Changing a nanobody against a plasmid stabilization protein

The target is a plasmid stabilization protein from Alphaproteobacteria.

Target sequence: MPDLVYRPAALADLDAIYDHIAADNPRRAFAYVQDIRERCRLLETHPRLGPAREDLGIGVRIYTTLQRVMVAYRISENSISIVRVFYGERDYAALMRAQDDAEPSDTA

Starting nanobody, numbered sequentially rather than by an antibody scheme: EVQLVESGGGLVQAGGSLRLSCAASGFTFSDYTMGWYRQAPGKQRVVVASIGTDGKIYYPDSVKGRFTISRDNAKNTVYLQMNSLKPEDTAVYYCAKHRISQEGIDFHWGQGTQVTVSS

Predicted complex (target, then binder):
Amino acid sequence: MPDLVYRPAALADLDAIYDHIAADNPRRAFAYVQDIRERCRLLETHPRLGPAREDLGIGVRIYTTLQRVMVAYRISENSISIVRVFYGERDYAALMRAQDDAEPSDTA
Amino acid sequence: EVQLVESGGGLVQAGGSLRLSCAASGFTFSDYTMGWYRQAPGKQRVVVASIGTDGKIYYPDSVKGRFTISRDNAKNTVYLQMNSLKPEDTAVYYCAKHRISQEGIDFHWGQGTQVTVSS
């Protein structure tokens, strides 16, 4: 069973989502981030839920959930790597292309 | 052990100013988003300011232009300068920290300090 791992940029994305919602409702912000994380756990058992988007980077898949959340991830032998988490109407395609130049693999 | 200790609250007349301080210990302060929340009687706690590890700041419209958050990473302290105070600002004010990690959301807030704004 592959482990679900969030890359640093994805953790920063979740923190930004929390702050955006906590402005009005901190309990909802907490619950929403927890919902995103729980939805990402489905990828541990259904890794191909998000269609492949090789145009956004080698091995990239996009899993859309909670109506407004787009999760960019990669599948490896032992892990599901959450690369980014986009919220709302952002142009995530452009953001993914810029990130691919900067962080093509784990910092191991 | 994580400790967040607020100070600087008190009674002030409308139009006045207060400066809150929060002394933090028990964690790596510079790794966390710091914020101020408030809770009026019978209402839910809401954020009134936050400042991220990169220095990005957020204020809701209800306090924008009146409140200023700042942090001093060398002193492990976060501040809230509150100007042009209104009776509606009366609440217990809480310092808070948060960070999202592999394990989940790491969130703590202090015991709070009372701010009372009289007419």
């Amino acid at each position: 069973m592959p482990d679900l791992v969030y890359r640093p940029a994805a953790l920063a994305d979740l923190d930004a989502i929390y702050d955006h919602i906590a402005a009005d409702n901190p309990r909802r912000a907490f619950a929403y981030v927890q919902d995103i994380r729980e939805r990402c756990r489905l990828l541990e058992t259904h890794p191909r839920l998000g269609p492949a988007r090789e145009d956004l980077g080698i091995g990239v898949r996009i899993y859309t959930t909670l109506q407004r959340v787009m999760v960019a991830y990669r599948i490896s032998e032992n892990s599901i790597s959450i690369v980014r988490v986009f919220y709302g109407e952002r142009d995530y395609a452009a953001l993914m292309r810029a990130q691919d130049d900067a962080e093509p693999s784990d910092t191991a | 052990e994580v400790q967040l200790v607020e100070s600087g609250g008190g009674l002030v007349q409308a139009g006045g100013s207060l400066r809150l301080s929060c002394a933090a210990s028990g964690f790596t302060f510079s790794d966390y988003t710091m914020g101020w929340y408030r809770q009026a009687p019978g209402k839910q706690r809401v954020v009134v300011a936050s400042i991220g590890t990169d220095g990005k700041i957020y204020y809701p419209d209800s306090v924008k232009g009146r409140f200023t958050i700042s942090r001093d990473n060398a002193k492990n302290t976060v501040y809230l300068q509150m100007n042009s105070l209104k009776p509606e600002d009366t609440a217990v004010y809480y310092c808070a920290k948060h960070r999202i990690s592999q394990e989940g959301i790491d969130f703590h807030w202090g015991q709070g300090t009372q701010v009372t704004v009289s007419s």

Every structure and outcome here comes from computation, and none from a binding measurement.

Round 1. I100D, in the binder's CDR3, is a predicted loss against the starting design, which serves as the first parent. Ile100 rests against the target's Leu14, Asp15 and Val33, whereas the aspartate variant has no reliable bound pose. A likely reason is that a negative charge suits neither the hydrophobic side chains nor the neighbouring Asp15.

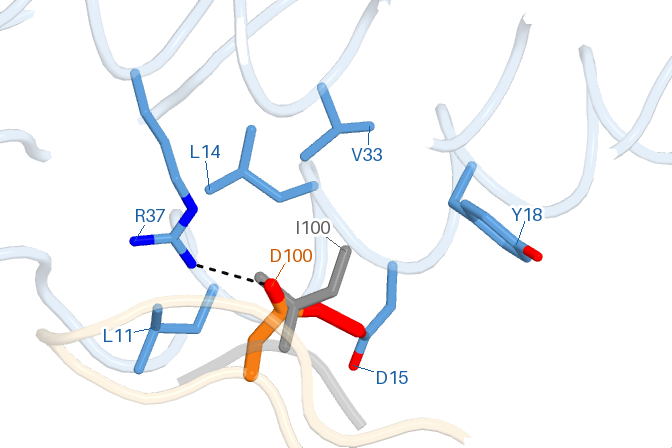
I100D, with the old side chain in gray, the new one in orange and target residues, including Leu14, Asp15 and Val33, in blue. Only one of the repeated predictions is pictured each time, with dashes for its possible hydrogen bonds; a bond that most other predictions lack is treated as absent in the text.

Round 2. I105Y, in CDR3, leaves predicted binding about the same. Ile105 touches the target's Phe30 and Val33, and tyrosine keeps only Phe30. Elsewhere, the binder's Ile100 gains a backbone hydrogen bond to target Asp15, while binder Lys56 comes close to the like-charged target Arg90. These effects may offset one another, and the change is not kept.

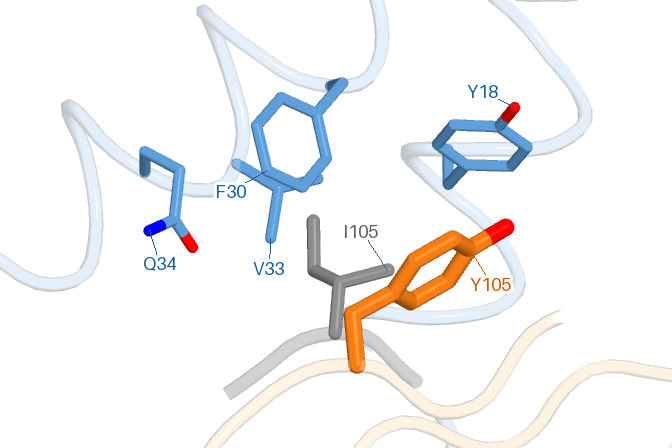
I105Y beside target Tyr18, Phe30, Val33 and Gln34.

Round 3. G104L, in CDR3, underperforms the parent in silico. Gly104 only grazes the target's Arg37, yet with leucine the binder cannot be placed with confidence. So faint a contact does not explain the loss. The loop may need glycine's small size or its freedom to adopt unusual backbone angles.

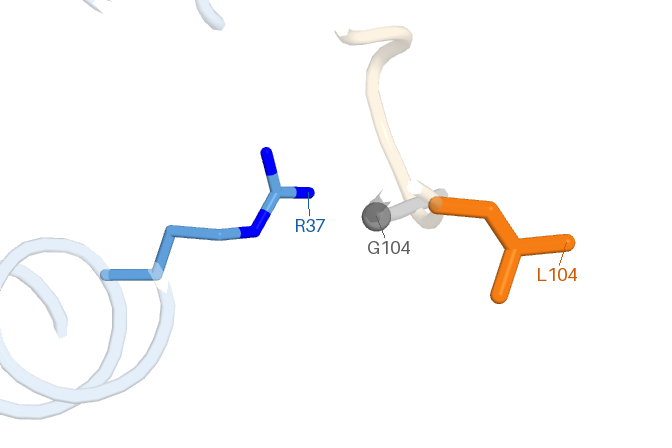
G104L with target Arg37.

Round 4. With T33P in CDR1 and F107P in CDR3, the modelled interaction gets weaker. In the parent, Thr33 hydrogen bonds to target Asp15 and Phe107 brushes target Tyr18; the variant's pose is uncertain. Proline lacks threonine's hydroxyl and restricts the backbone at both sites, so either change could be responsible.

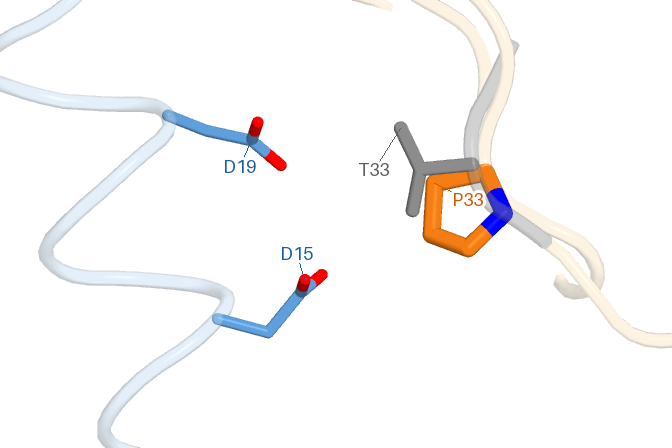
T33P laid onto the parent's pose, with target Asp15 and Asp19.

Round 5. Q102I, in CDR3, is predicted to be harmful. Gln102 lies along the target's strand at Val5 and Tyr6, hydrogen bonds to the Tyr6 backbone, and uses its own backbone to bond to target Arg37. No dependable complex emerges with isoleucine. Its side chain cannot form hydrogen bonds, which plausibly costs the loop its hold on the strand.

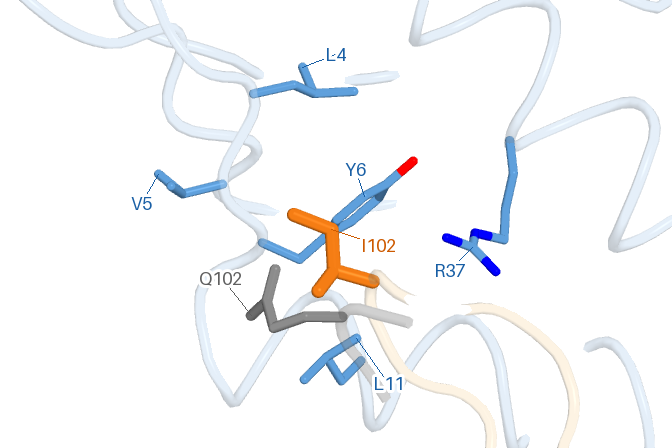
Q102I near target Val5, Tyr6 and Arg37.

Round 6. Y58R, in CDR2, outperforms the parent in silico. Tyr58 touches the target's Ala23, while arginine lies against target Asp19, and the binder's framework Tyr37 gains a hydrogen bond to target Tyr18. A long, positive side chain probably suits this acidic stretch of helix better than an aromatic ring does. This variant becomes the parent.

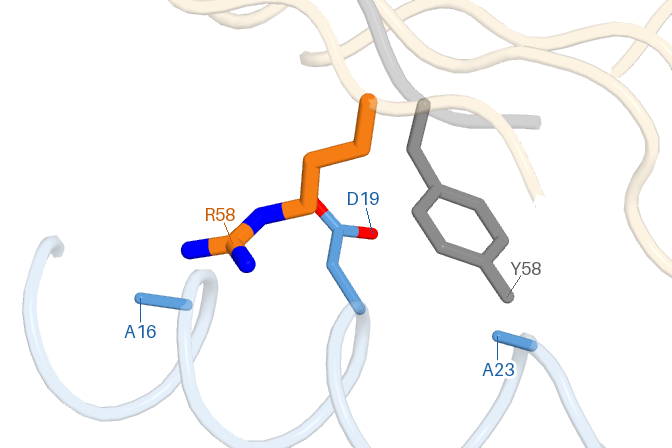
Y58R with target Ala16, Asp19 and Ala23.

Round 7. Q102N and F107I, both in CDR3, together give a predicted gain. Asn102 preserves what glutamine does, touching target Val5 and Tyr6 and keeping the hydrogen bonds to the Tyr6 backbone and to Arg37. Ile107 settles against target Tyr18 and Phe30, where phenylalanine only skims Tyr18. The added hydrophobic packing is an appealing explanation, but neither change is tested alone. Both are carried forward.

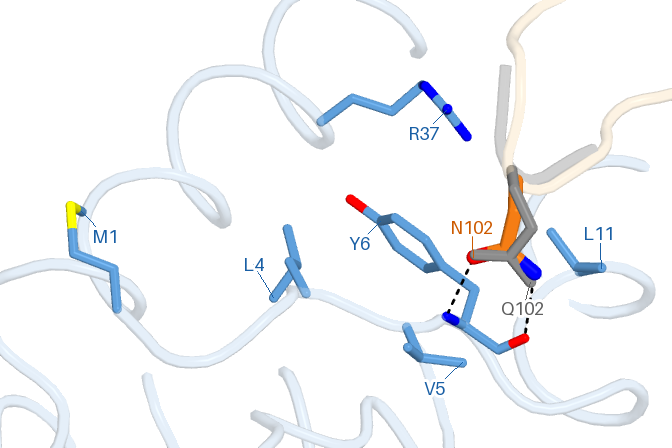
Q102N alongside target Val5, Tyr6 and Arg37.

Round 8. R99Y and I100Y, neighbours in CDR3, make predicted binding much weaker. The parent's Arg99 hardly reaches target Asp15, but its Ile100 sits against target Leu14, Asp15 and Val33 and now also has a backbone hydrogen bond to Asp15. The variant finds no convincing pose. A ring may be too bulky at position 100, though removing the positive charge at 99 could also matter.

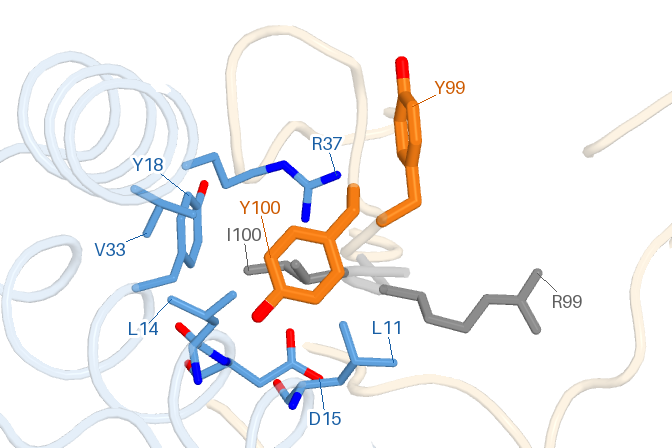
I100Y and R99Y laid onto the parent's pose, with target Leu14, Asp15, Tyr18 and Val33.

Round 9. R58N, in CDR2, is a predicted loss. Arg58 lies against the target's Asp19, and asparagine makes only marginal contact with it. The shorter, neutral side chain presumably lacks the reach and charge that suit this aspartate, which also fits arginine's advantage over tyrosine. The parent keeps Arg58.

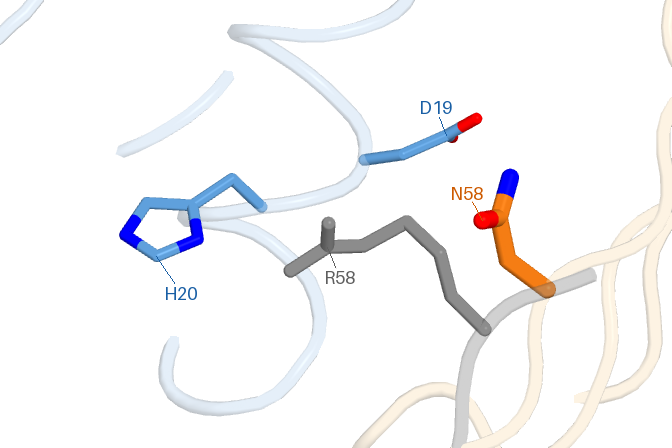
R58N next to target Asp19 and His20.

Round 10. With I100R and I107L in CDR3, the modelled interaction gets far weaker. The parent's Ile100 covers target Leu14, Asp15 and Val33, and its Ile107 covers target Tyr18 and Phe30. The variant's placement is too uncertain to assign new contacts. Arginine may fit poorly in a largely hydrophobic site even with Asp15 nearby, but the effect of leucine at 107 cannot be separated out.

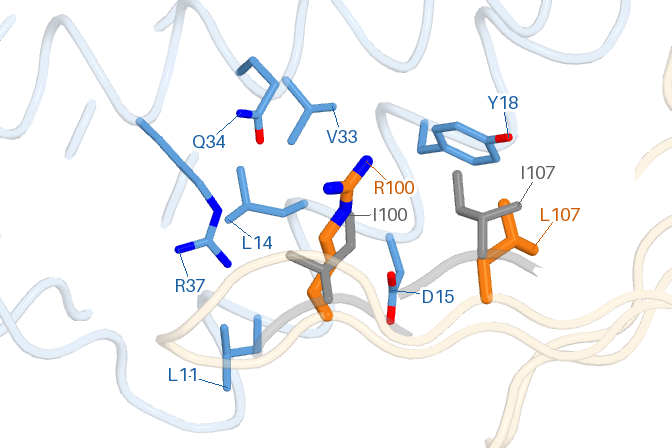
I100R and I107L among target Leu14, Asp15, Tyr18 and Val33.

Round 11. S101K and I105M, in CDR3, are predicted to be harmless as a pair, with no clear gain. Lys101 keeps serine's hydrogen bond to target Arg37, understandably, since it runs through the binder's backbone. Met105 touches target Tyr18 and Phe30 in place of isoleucine's Phe30, Val33 and Gln34. The binder's Ile107 loses Tyr18 and Phe30, and its Val47 loses a backbone hydrogen bond with target Ala22. Methionine may compensate by taking over the aromatic patch. The parent is unchanged.

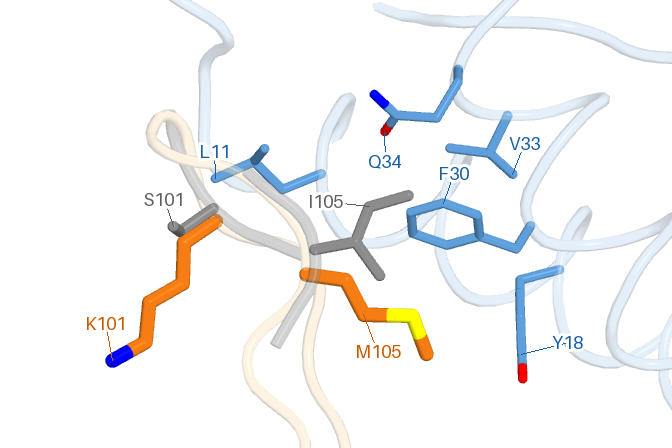
I105M and S101K with target Leu11, Tyr18, Phe30, Val33 and Gln34.

Round 12. H98V with I100K, in CDR3, underperforms by a wide margin in silico. In the parent, His98 hydrogen bonds to target Asp15 and leans on target Tyr18, while Ile100 occupies the site by Leu14 and Val33. No trustworthy pose remains. Valine cannot make histidine's hydrogen bond and lysine brings a charge to a hydrophobic spot, so both may contribute.

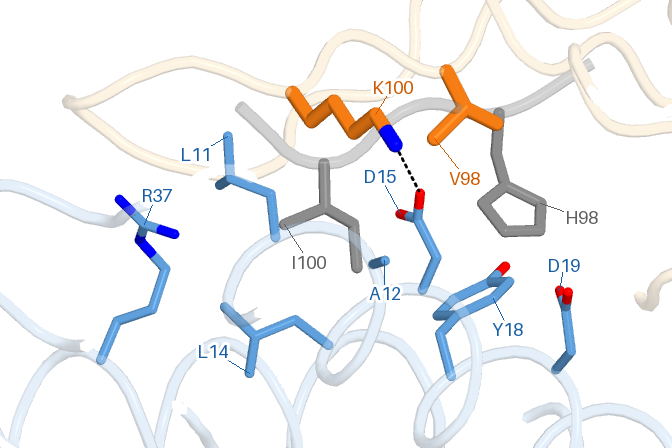
I100K and H98V near target Leu14, Asp15, Tyr18 and Asp19.

Round 13. R99N and G104R, in CDR3, weaken predicted binding. Asn99 has no consistent contact where arginine grazes target Asp15, and Arg104 meets target Arg37 as faintly as glycine does. The binder's Thr33 and His98 gain contacts with Asp15, but its Tyr37 loses target Tyr18 and Pro26, and its Val47 loses the backbone bond with target Ala22. This suggests that the binder shifts at the expense of its framework contacts, though which change drives that is unclear.

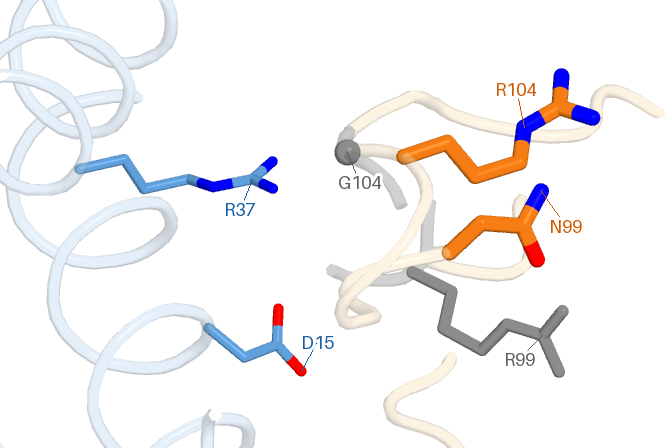
G104R and R99N with target Asp15 and Arg37.

Round 14. I100L, in CDR3, brings a large predicted loss. Leucine still touches target Leu14 and Asp15, but lacks isoleucine's contact with Val33 and its backbone hydrogen bond to Asp15. Those differences look modest for such a drop and may not fully explain it. The two side chains are alike in size and hydrophobicity, so isoleucine's branching next to the backbone may be what shapes the loop to fit.

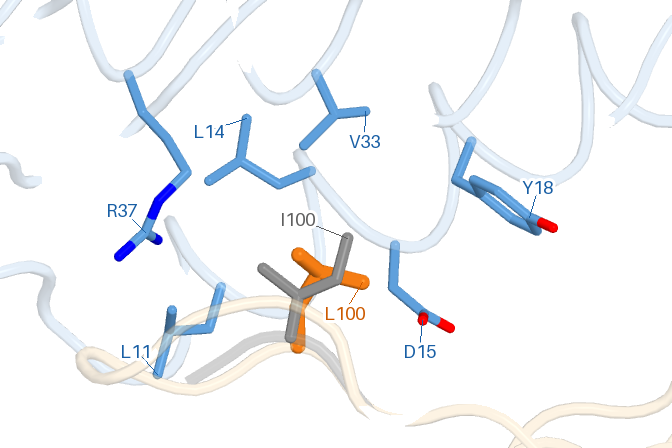
I100L beside target Leu14, Asp15 and Val33.

Round 15. H98M and I100W, in CDR3, are together predicted to be very harmful. The parent's His98 and Ile100 both engage target Asp15 and the hydrophobic residues around it, whereas the variant has no well-defined binding mode. Methionine is a poor substitute for a hydrogen bond donor, and tryptophan probably crowds the site. The cost of each is unknown.

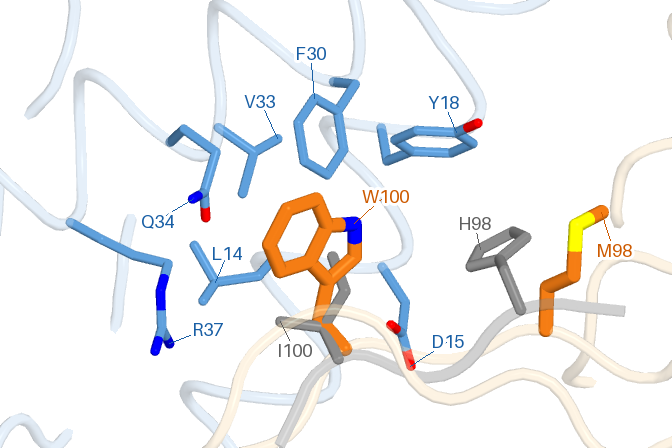
I100W and H98M amid target Leu14, Asp15, Tyr18, Phe30 and Val33.

Round 16. With N102G in CDR3, predicted binding is much weaker. Asn102 links the loop to the target's strand at Val5 and Tyr6 and to its helix at Arg37; the glycine variant cannot be positioned reliably. Glycine removes the side chain and may loosen the loop. Taken with Q102I, this points to a need for an amide that can bond to the Tyr6 backbone.

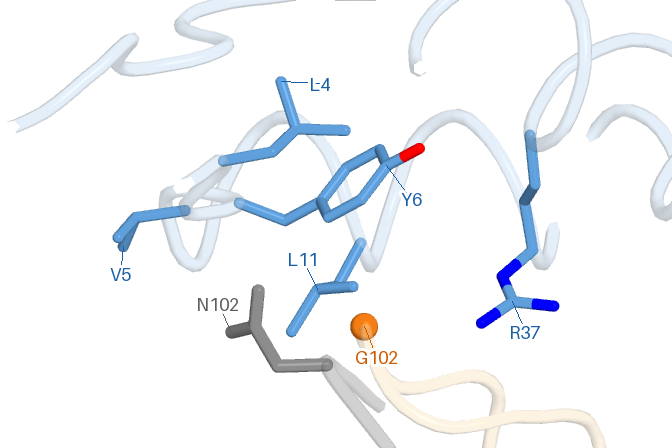
N102G near target Val5, Tyr6 and Arg37.

Round 17. I100D, now in the CDR3 of a parent carrying Y58R, Q102N and F107I, is a large predicted loss. As in round 1, isoleucine's fit against target Leu14, Asp15 and Val33 gives way to an unresolved pose. The contacts gained since then apparently cannot make up for placing a carboxylate beside Asp15 and its hydrophobic neighbours.

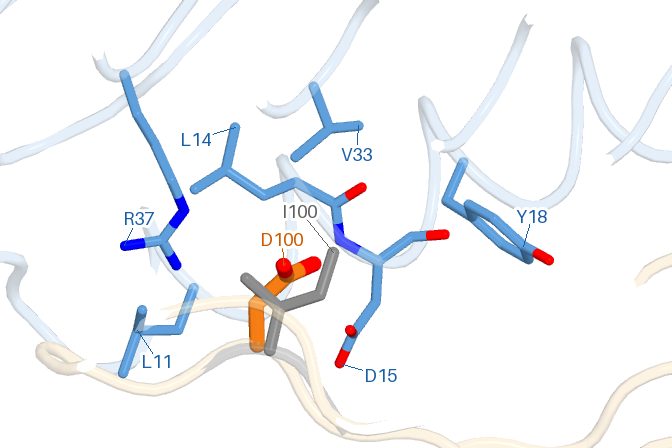
I100D with target Leu11, Leu14, Asp15 and Val33.

Round 18. H98R, in CDR3, makes the modelled interaction much stronger. Histidine hydrogen bonds to target Asp15, whereas arginine forms salt bridges with both Asp15 and Asp19 and still rests on target Tyr18. The binder's framework Val46 also gains contact with target Ala23. The two aspartates sit about a helical turn apart, and spanning them with a positive group is the likely source of the gain. Binder Ile100 gives up its Val33 contact and its backbone bond to Asp15, so neither seems indispensable in itself. The change is kept.

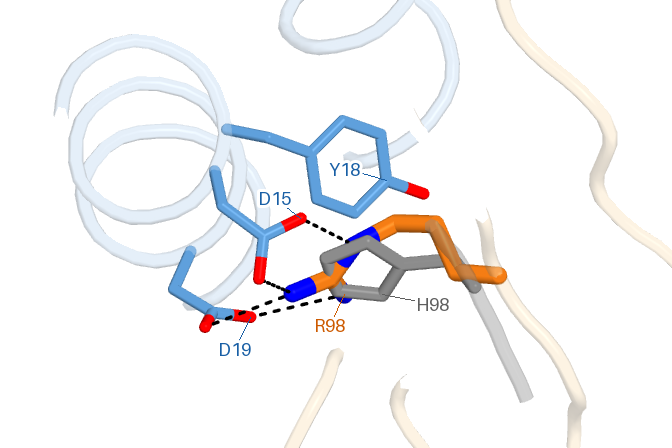
H98R with target Asp15, Tyr18 and Asp19.

The best design overall carries Y58R, H98R, Q102N and F107I. Its predicted binding is far stronger than the starting nanobody's, and its interface is modelled with confidence.

Final sequence: EVQLVESGGGLVQAGGSLRLSCAASGFTFSDYTMGWYRQAPGKQRVVVASIGTDGKIRYPDSVKGRFTISRDNAKNTVYLQMNSLKPEDTAVYYCAKRRISNEGIDIHWGQGTQVTVSS

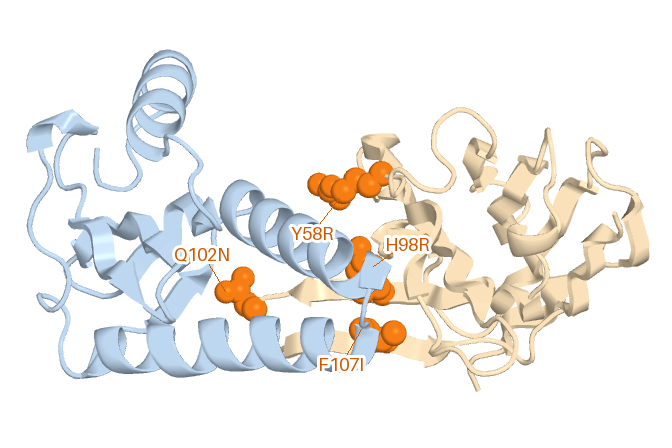
The whole final complex, with the target in pale blue, the binder in pale orange and the side chains that differ from the start as orange spheres.

Against this target, the predictions favor long, positive side chains facing its Asp15 and Asp19. In the final design, binder Arg98 bridges both, Arg58 adds a salt bridge to Asp19, and Thr33 and Ser50 supply hydrogen bonds to Asp15 and Asp19 respectively. Each arginine is supported by a change made on its own.

Beside that acidic patch, they favor aliphatic residues. Isoleucine is preferred at binder position 100, against target Leu14 and Asp15. Binder Ile105 and Ile107 cover the surface around target Phe30 and Tyr18, and position 105 also tolerates tyrosine or, alongside S101K, methionine. At binder position 102, an amide side chain suits the exposed backbone of target Tyr6, while the backbones of 101 and 102 hold target Arg37. The framework takes part too, with Tyr37, Val46 and Val47 meeting the target between Tyr18 and Pro26.

The predictions argue against replacing the binder's Ile100: aspartate and even leucine fare worse alone, as does every pair that puts an aromatic or positive residue there. They also disfavor removing the amide at 102, shortening Arg58 to asparagine, putting a bulky residue in place of Gly104, and introducing prolines at 33 and 107 together.